# Side-chain replacements in a minibinder against carp Diablo

The target was Diablo, IAP-binding mitochondrial protein b, from Cyprinus carpio.

Target sequence: MLQFTKPENLSHKDLVRRASSLVTNSANTYLSQTTLALLDSISGYNMAIDRLVSLHKHYVDSINRISSVDEDAIWQLILRRRQEVIDRRKDYKRFESCWMKAIDLSKLATEAAFNAGNSHLLEQAFNNFF

Starting binder sequence: KKRRVIEEAKEFVRSFGERTGREDLASPLLSRLSDLAASDDDVDDDELISALIAIALAFLVQGDLDDDELEEIRSNASKLVRIAFSD

Backbone model:
Amino acid sequence: MLQFTKPENLSHKDLVRRASSLVTNSANTYLSQTTLALLDSISGYNMAIDRLVSLHKHYVDSINRISSVDEDAIWQLILRRRQEVIDRRKDYKRFESCWMKAIDLSKLATEAAFNAGNSHLLEQAFNNFF
Amino acid sequence: KKRRVIEEAKEFVRSFGERTGREDLASPLLSRLSDLAASDDDVDDDELISALIAIALAFLVQGDLDDDELEEIRSNASKLVRIAFSD
């Protein structure tokens, strides 16, 4: 079951450098994906706001022309759109928290890469951050 | 009178914002209403309607309002629109 591999003369220092590369690559991927998830959640929140704004404008424009039954029906739709805004804001705040943690992880991985002498990973972390 | 509506809107914003602990939402709305009232001539109808909608939306999206508070927002918005734009 053991496979022969051509050994490199790997010190613990070399193994630390390899581990640092894996951590940095994973941290960069996590930052990239949490950034995309955050942007998507902000878009969903903005769409929910737009739907609430549009419905409320319709309500105000219609208020002198509609019965109290129709006014109540539109108000219940407004309350539904309000709940959608609240739910989307909760999602947005959750992904914002994930994103802030991803930034912290990327910073720690960058520091570890610097201490391990991996300058390529420092450049990649910078590009992902900006 | 549209200026009377603006003063009633300001009182609602101040009172509701204080009672719900949302003076952060109330402050820019009060500033907007004061700017609207400071114009030299007739209050612009579209700006007044937009301001009344902004009041309702700002408070409405709070997640911790009870049914009475939601009804206050509804009643304030509908009352003031009717006063401002009825005969």

Nothing was measured in the laboratory: all structures and effects on binding are a model's predictions.

1. The candidate L65D ranked far lower than the starting binder, which remained the working design. Binder L65 lay in a loop and only grazed target R82, yet with aspartate there the binder could not be placed reliably on the target. An acid near an arginine might seem favorable, so the contacts do not explain the result; the negative charge may have disturbed the loop itself.

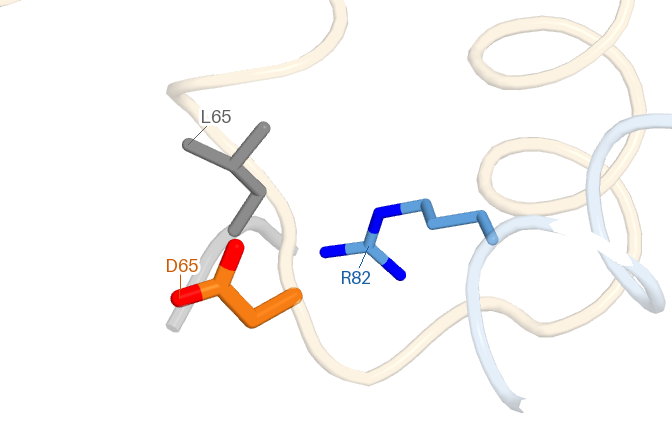
Binder L65D laid onto the earlier pose beside target R82, with the old side chain gray, the new one orange and the target residue blue. Throughout, dashed lines are the polar contacts of just the one model drawn; the discussion ignores those that don't recur across predictions.

2. R74Q, in helix 4, was predicted to be severely damaging and was discarded. Binder R74 had formed salt bridges with target E71 and D72 while resting against D72 and W75. Glutamine can form hydrogen bonds but has no charge, and the candidate had no dependable binding pose, suggesting that this acidic patch needs a positive partner.

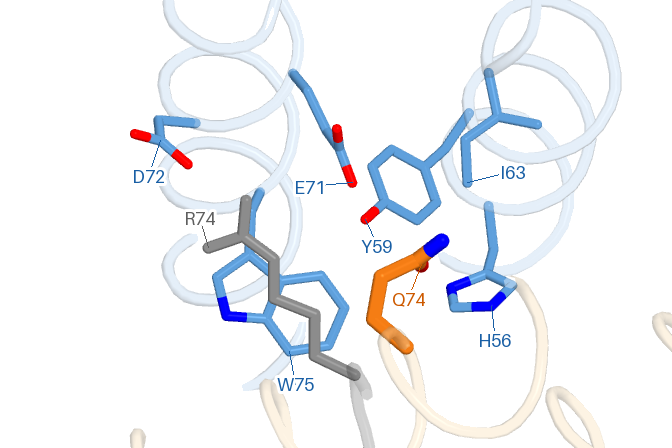
Binder R74Q superimposed on the earlier pose, with target H56, Y59, I63, E71, D72 and W75.

3. L57E+R74I+R82Y was far inferior by the score and was also dropped. In helix 3, binder L57 had lain against the nonpolar target residues L52 and V53. In helix 4, binder R74 had paired with target E71 and D72, and binder R82 with E71. No reliable complex emerged. Putting an acid on a hydrophobic patch and removing positive charges were both plausible causes, but their effects could not be separated.

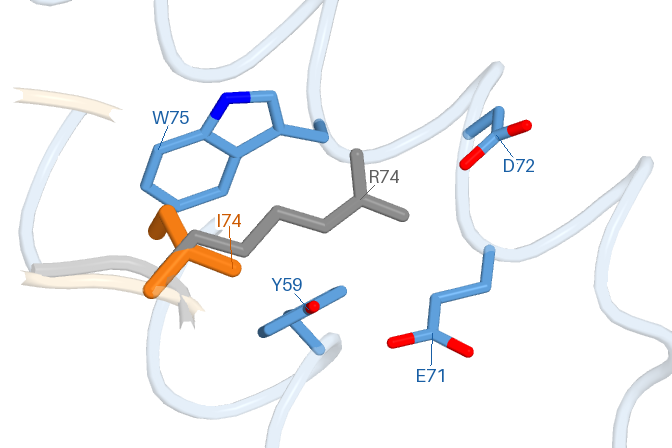
Binder R74I overlaid on the earlier pose, with target Y59, E71, D72 and W75.

4. F85R ranked higher and became the working design. The phenylalanine, in helix 4, had only brushed target N64. Arginine lay against target V60, hydrogen-bonded to its backbone and formed a salt bridge with target D61, although it also approached the like charge of target R65. Nearby, binder V81 gained contact with target I63, and binder R82 met and hydrogen-bonded to target N64, while binder R74 lost its bridge to target E71. A long hydrogen-bond donor apparently suited the end of this target helix better than an aromatic ring.

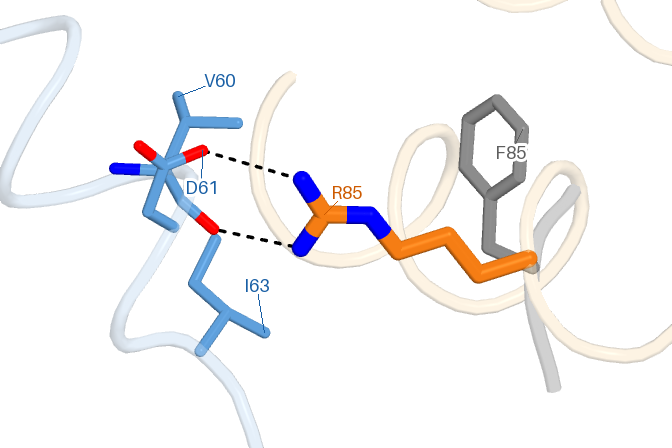
Binder F85R with target V60, D61 and I63.

5. The combination I53A+V61I+A77L was predicted to be advantageous and was carried forward with F85R. In helix 4, binder A77 had made no lasting contact, whereas leucine reached target Y59, V60 and I63. In helix 3, binder I53 had rested on target H56, K57 and V60; alanine kept V60 and made a backbone hydrogen bond with H56. Binder I61 retained the backbone hydrogen bond to target R89 but lacked valine's contact with target V85.

Binder R85 exchanged its salt bridge for a hydrogen bond to the backbone of target I63 and contact with target R65. Binder A56 and V81 eased away from target H56 and V60, respectively. Hydrophobic burial by L77 is an attractive explanation for the gain, but none of the three replacements was tested alone.

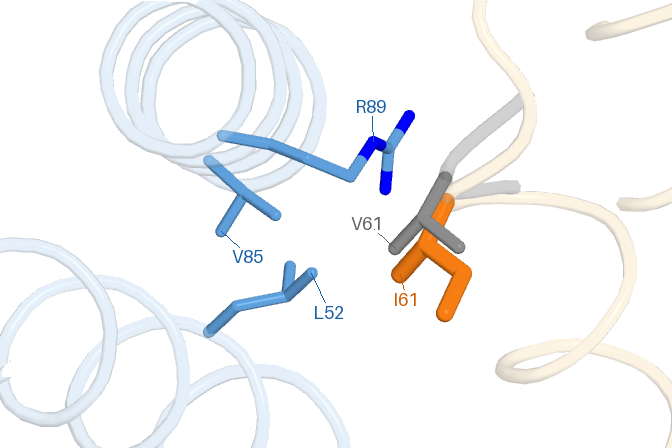
Binder V61I with target L52, V85 and R89.

6. S78R was predicted to be tolerated, without a gain, and was not kept. The serine, in helix 4, had scarcely reached target I63. Arginine lay against that residue and formed a salt bridge with target E71. The cost of ordering and desolvating a flexible, charged side chain may have offset these additions.

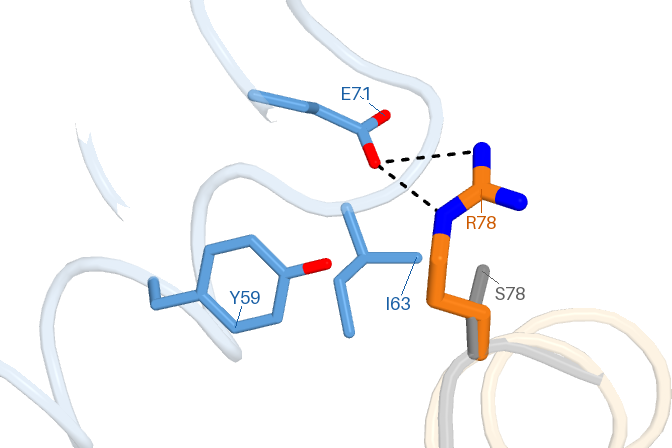
Binder S78R with target Y59, I63 and E71.

7. K1S+L65H+S78R ranked about level with the working design, which stayed in place. Binder position 1 had no stable target contact in either form, and histidine at loop position 65 grazed target R82 as leucine had. Binder R78 again paired with target E71, now lying against both Y59 and I63, and binder I61 gained contact with target I49 and L52. Once more, a fuller interface did not bring better predicted binding.

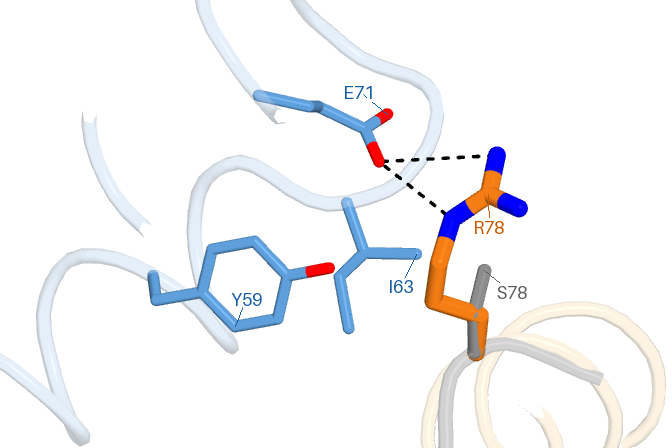
Binder S78R, from the triple replacement, with target Y59, I63 and E71.

8. A37L was predicted to be harmless but no improvement, and was set aside. Neither side chain at this helix 2 position engaged the target steadily, so the added hydrophobic surface presumably had no target partner to cover.

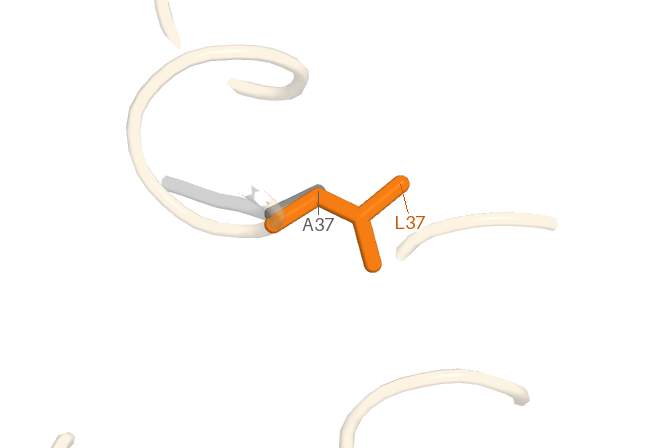
Binder A37L, with no target residue near enough to draw.

9. On its own, L65H was roughly equal by the score and was not adopted. The loop still skimmed target R82. Binder I61 again met target I49 and L52, while binder L77 lost target I63. Position 65 evidently did not require leucine, which suggests that the earlier penalty reflected something particular to aspartate, such as its charge.

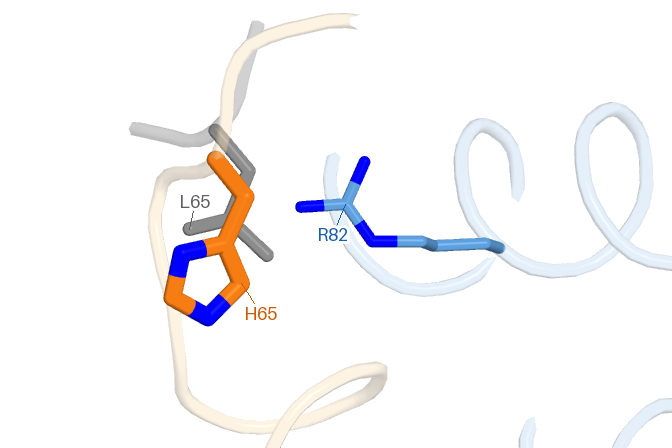
Binder L65H beside target R82.

10. With K10M, the ranking hardly moved and the working design was retained. Neither lysine nor methionine at this helix 1 site made a persistent target contact. Binder L77 lost its contact with target I63, with no evident cost.

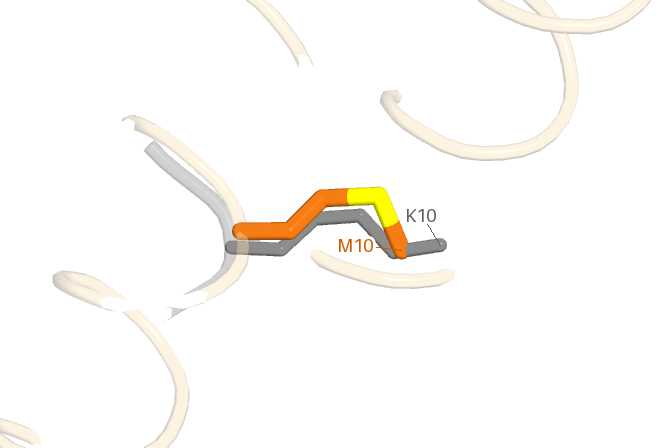
Binder K10M, with no target residue within drawing range.

11. The replacement A84V was predicted to be neutral and was left out. Although it adjoined binder R85 in helix 4, position 84 had no steady target contact as alanine or valine; successive residues of a helix point in different directions. The contact between binder L77 and target I63 again lapsed.

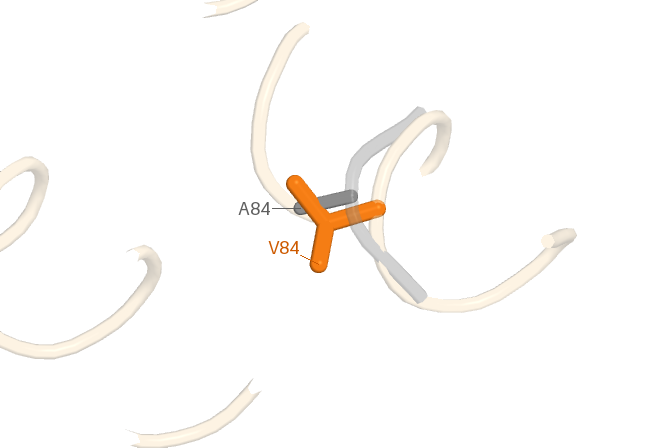
Binder A84V, with no target residue close enough to show.

12. E18S ranked about the same as the working design and went no further. Both glutamate and serine at this helix 1 position lacked a lasting target partner, which probably explains why removing the charge mattered so little.

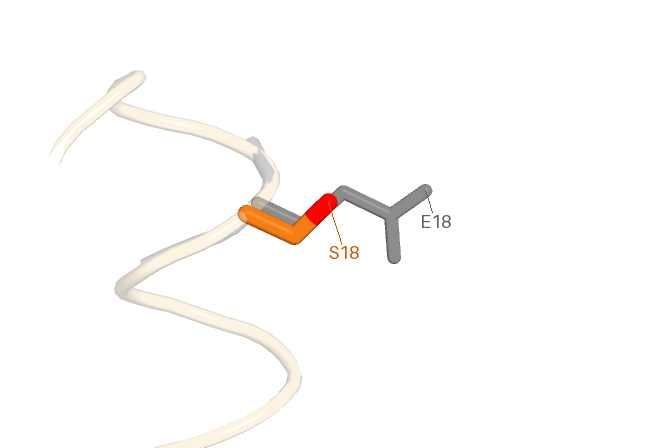
Binder E18S, with no target residue near enough to appear.

13. Q62S was predicted to be tolerated, though not helpful, and was not retained. Binder Q62, in the loop after helix 3, had made a backbone hydrogen bond with target R82. Serine lost it and only brushed target R89, while binder I61 gained contact with target V85. Either the bond was dispensable or the new packing made up for it.

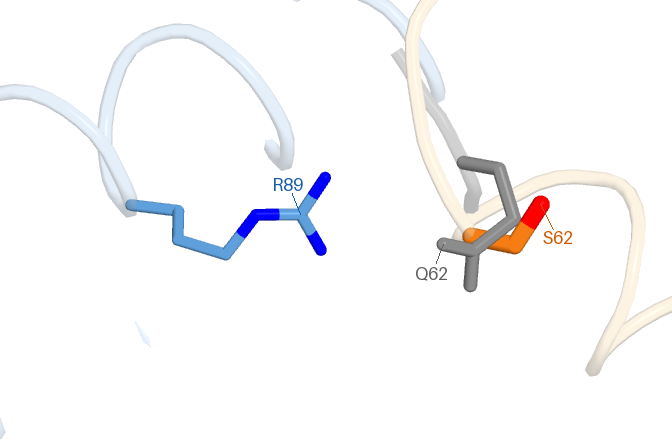
Binder Q62S beside target R89.

14. R74K was comparable by the score, so arginine stayed. In the working design, binder R74 hydrogen-bonded to target Y59, lay against D72 and W75, and formed a salt bridge with D72. Lysine kept the bridge and the W75 contact but not the hydrogen bond, and binder L77 lost target I63. Set against the glutamine result in the starting binder, this suggests that a positive charge on a long side chain was the important feature.

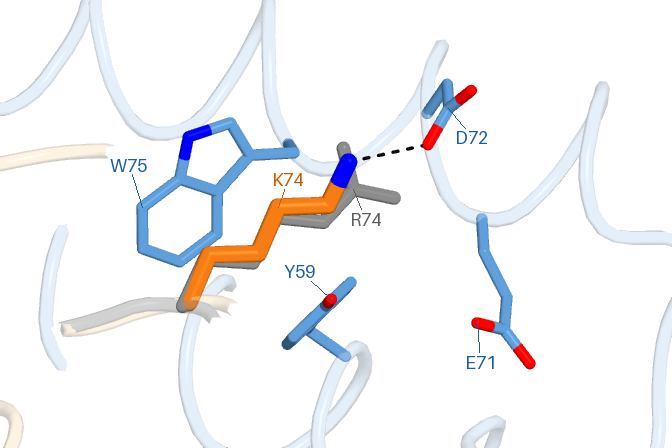
Binder R74K with target Y59, E71, D72 and W75.

15. A56N+L57A+L70K was predicted to be harmful and was rejected. In helix 3, binder N56 turned a marginal contact with target H56 into packing and a hydrogen bond, while A57 kept target L52 but lost H56. In helix 4, binder L70 had rested on target L79 and R82; lysine gave up that packing and put a positive charge near the same arginine.

Binder A53 lost target V60 and traded its hydrogen bond with target H56 for packing, and binder L77 lost target I63. Binder I49 and I61 gained target V60 and V85, respectively. Charge repulsion and reduced hydrophobic burial were likely contributors, although no single replacement could be blamed.

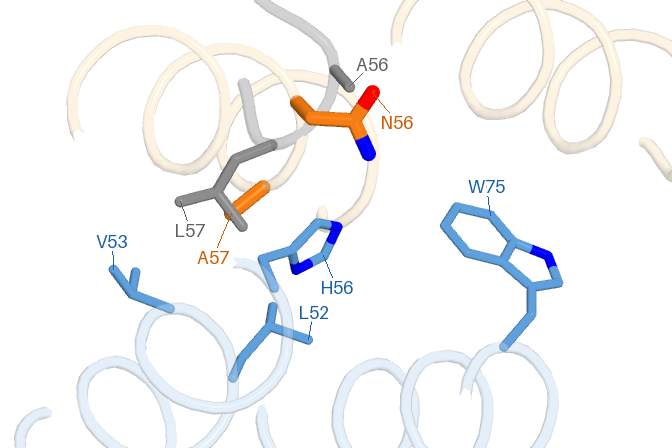
Binder L57A and A56N with target L52, V53, H56 and W75.

16. The candidate L60Y+R74H+R85I ranked far lower and was discarded. In helix 3, binder Y60 kept leucine's contact with target W75 and its backbone hydrogen bond with target R82, but leaned on I78 instead of R82. Binder H74 lay against target Y59 and W75 without a salt bridge to D72. Binder I85 lost arginine's hydrogen bonds to the target backbone and only skimmed I63 and N64.

Binder A53 lost its contacts and L77 lost target Y59, while binder I61, L70 and S78 found new partners in target L52, W75 and Y59, respectively. The missing polar interactions at positions 74 and 85 fit the earlier results as an explanation, but the bulky tyrosine may also have contributed.

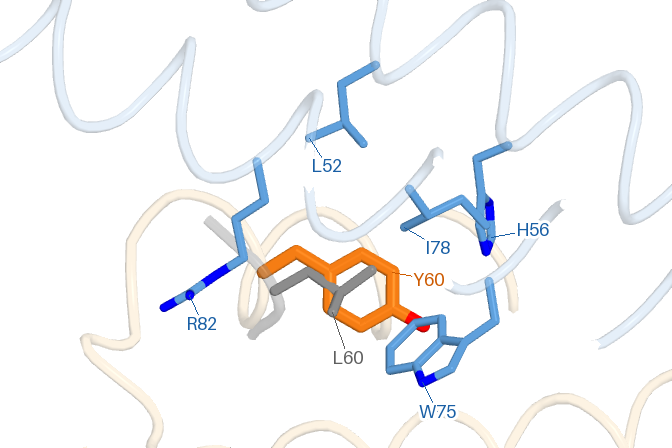
Binder L60Y with target L52, H56, W75, I78 and R82.

17. L57V+L60M+L77R was predicted to be highly damaging, and the working design stood. Binder L57 had covered target L52 and H56, binder L60 had met target W75 and R82, and binder L77 had occupied the patch formed by target Y59, V60 and I63. The candidate yielded no trustworthy pose. A charge on that largely nonpolar patch was a plausible cause, though the two reshaped side chains in helix 3 could not be excluded.

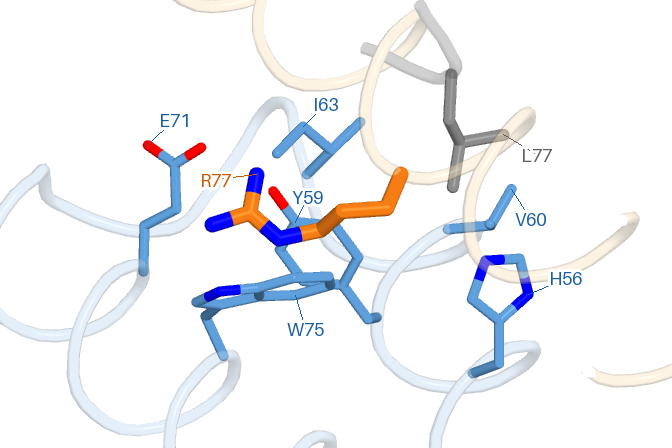
Binder L77R laid onto the earlier pose, with target H56, Y59, V60, I63, E71 and W75.

18. L60V+L65I+R82S ranked about even with the working design and did not displace it. Binder V60 lost target W75 but kept both packing and a backbone hydrogen bond with target R82, to which binder I65 added another backbone bond. At binder position 82, serine preserved the hydrogen bond to target N64 but gave up the E71 salt bridge and packing against I63 and N64. Binder L70 and L77 lost target L79 and I63, respectively. These losses appeared affordable, at least in this combination.

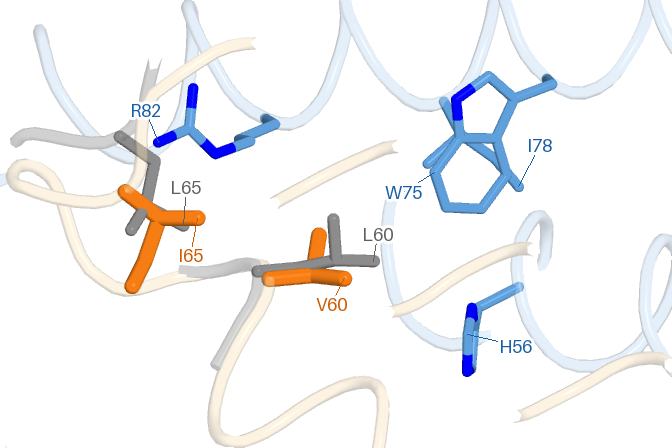
Binder L60V and L65I with target H56, W75, I78 and R82.

The best design overall was candidate 5, carrying I53A+V61I+A77L+F85R. It ranked far higher than the starting binder, and its interface was predicted with confidence.

Final binder sequence: KKRRVIEEAKEFVRSFGERTGREDLASPLLSRLSDLAASDDDVDDDELISALAAIALAFLIQGDLDDDELEEIRSNLSKLVRIARSD

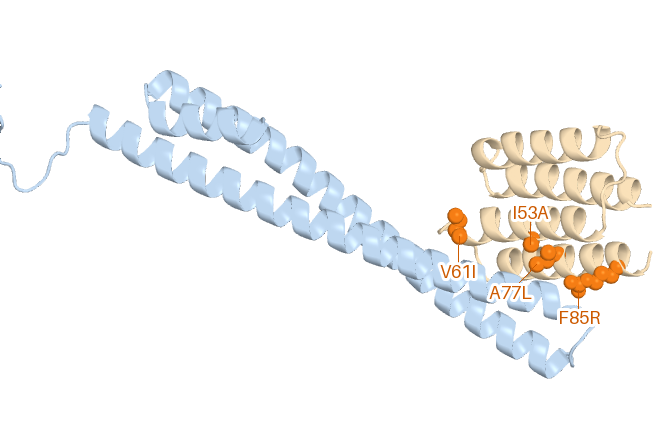
The final complex, with the target pale blue, the binder pale orange and the side chains that differ from the start as orange spheres.

The predictions favored a binder that presents helices 3 and 4 to the target, combining hydrophobic packing with well-placed positive charges. At binder position 74, they favored arginine or lysine against target D72 and W75. At position 85, they favored arginine, which donated hydrogen bonds to the backbone of target V60 and I63 and was the only replacement predicted to help on its own. Nonpolar contact came from binder L57 on target L52 and H56, L60 on target W75 and R82, L70 on target L79 and R82, and L77 and V81 around target Y59, V60 and I63. Binder A53, I61 and L77 were favored as a set. Backbone hydrogen bonds tied binder positions 60 to 62 to target R82 and R89, while binder R82 reached target N64 and E71 but could give way to serine in one combination.

The predictions argued against aspartate at binder position 65 and against removing the charge at 74. Charged residues at the hydrophobic positions 57, 70 and 77 were also disfavored, although that evidence came only from combined replacements. Neither an extra salt bridge from position 78 nor changes at positions without target contact improved predicted binding.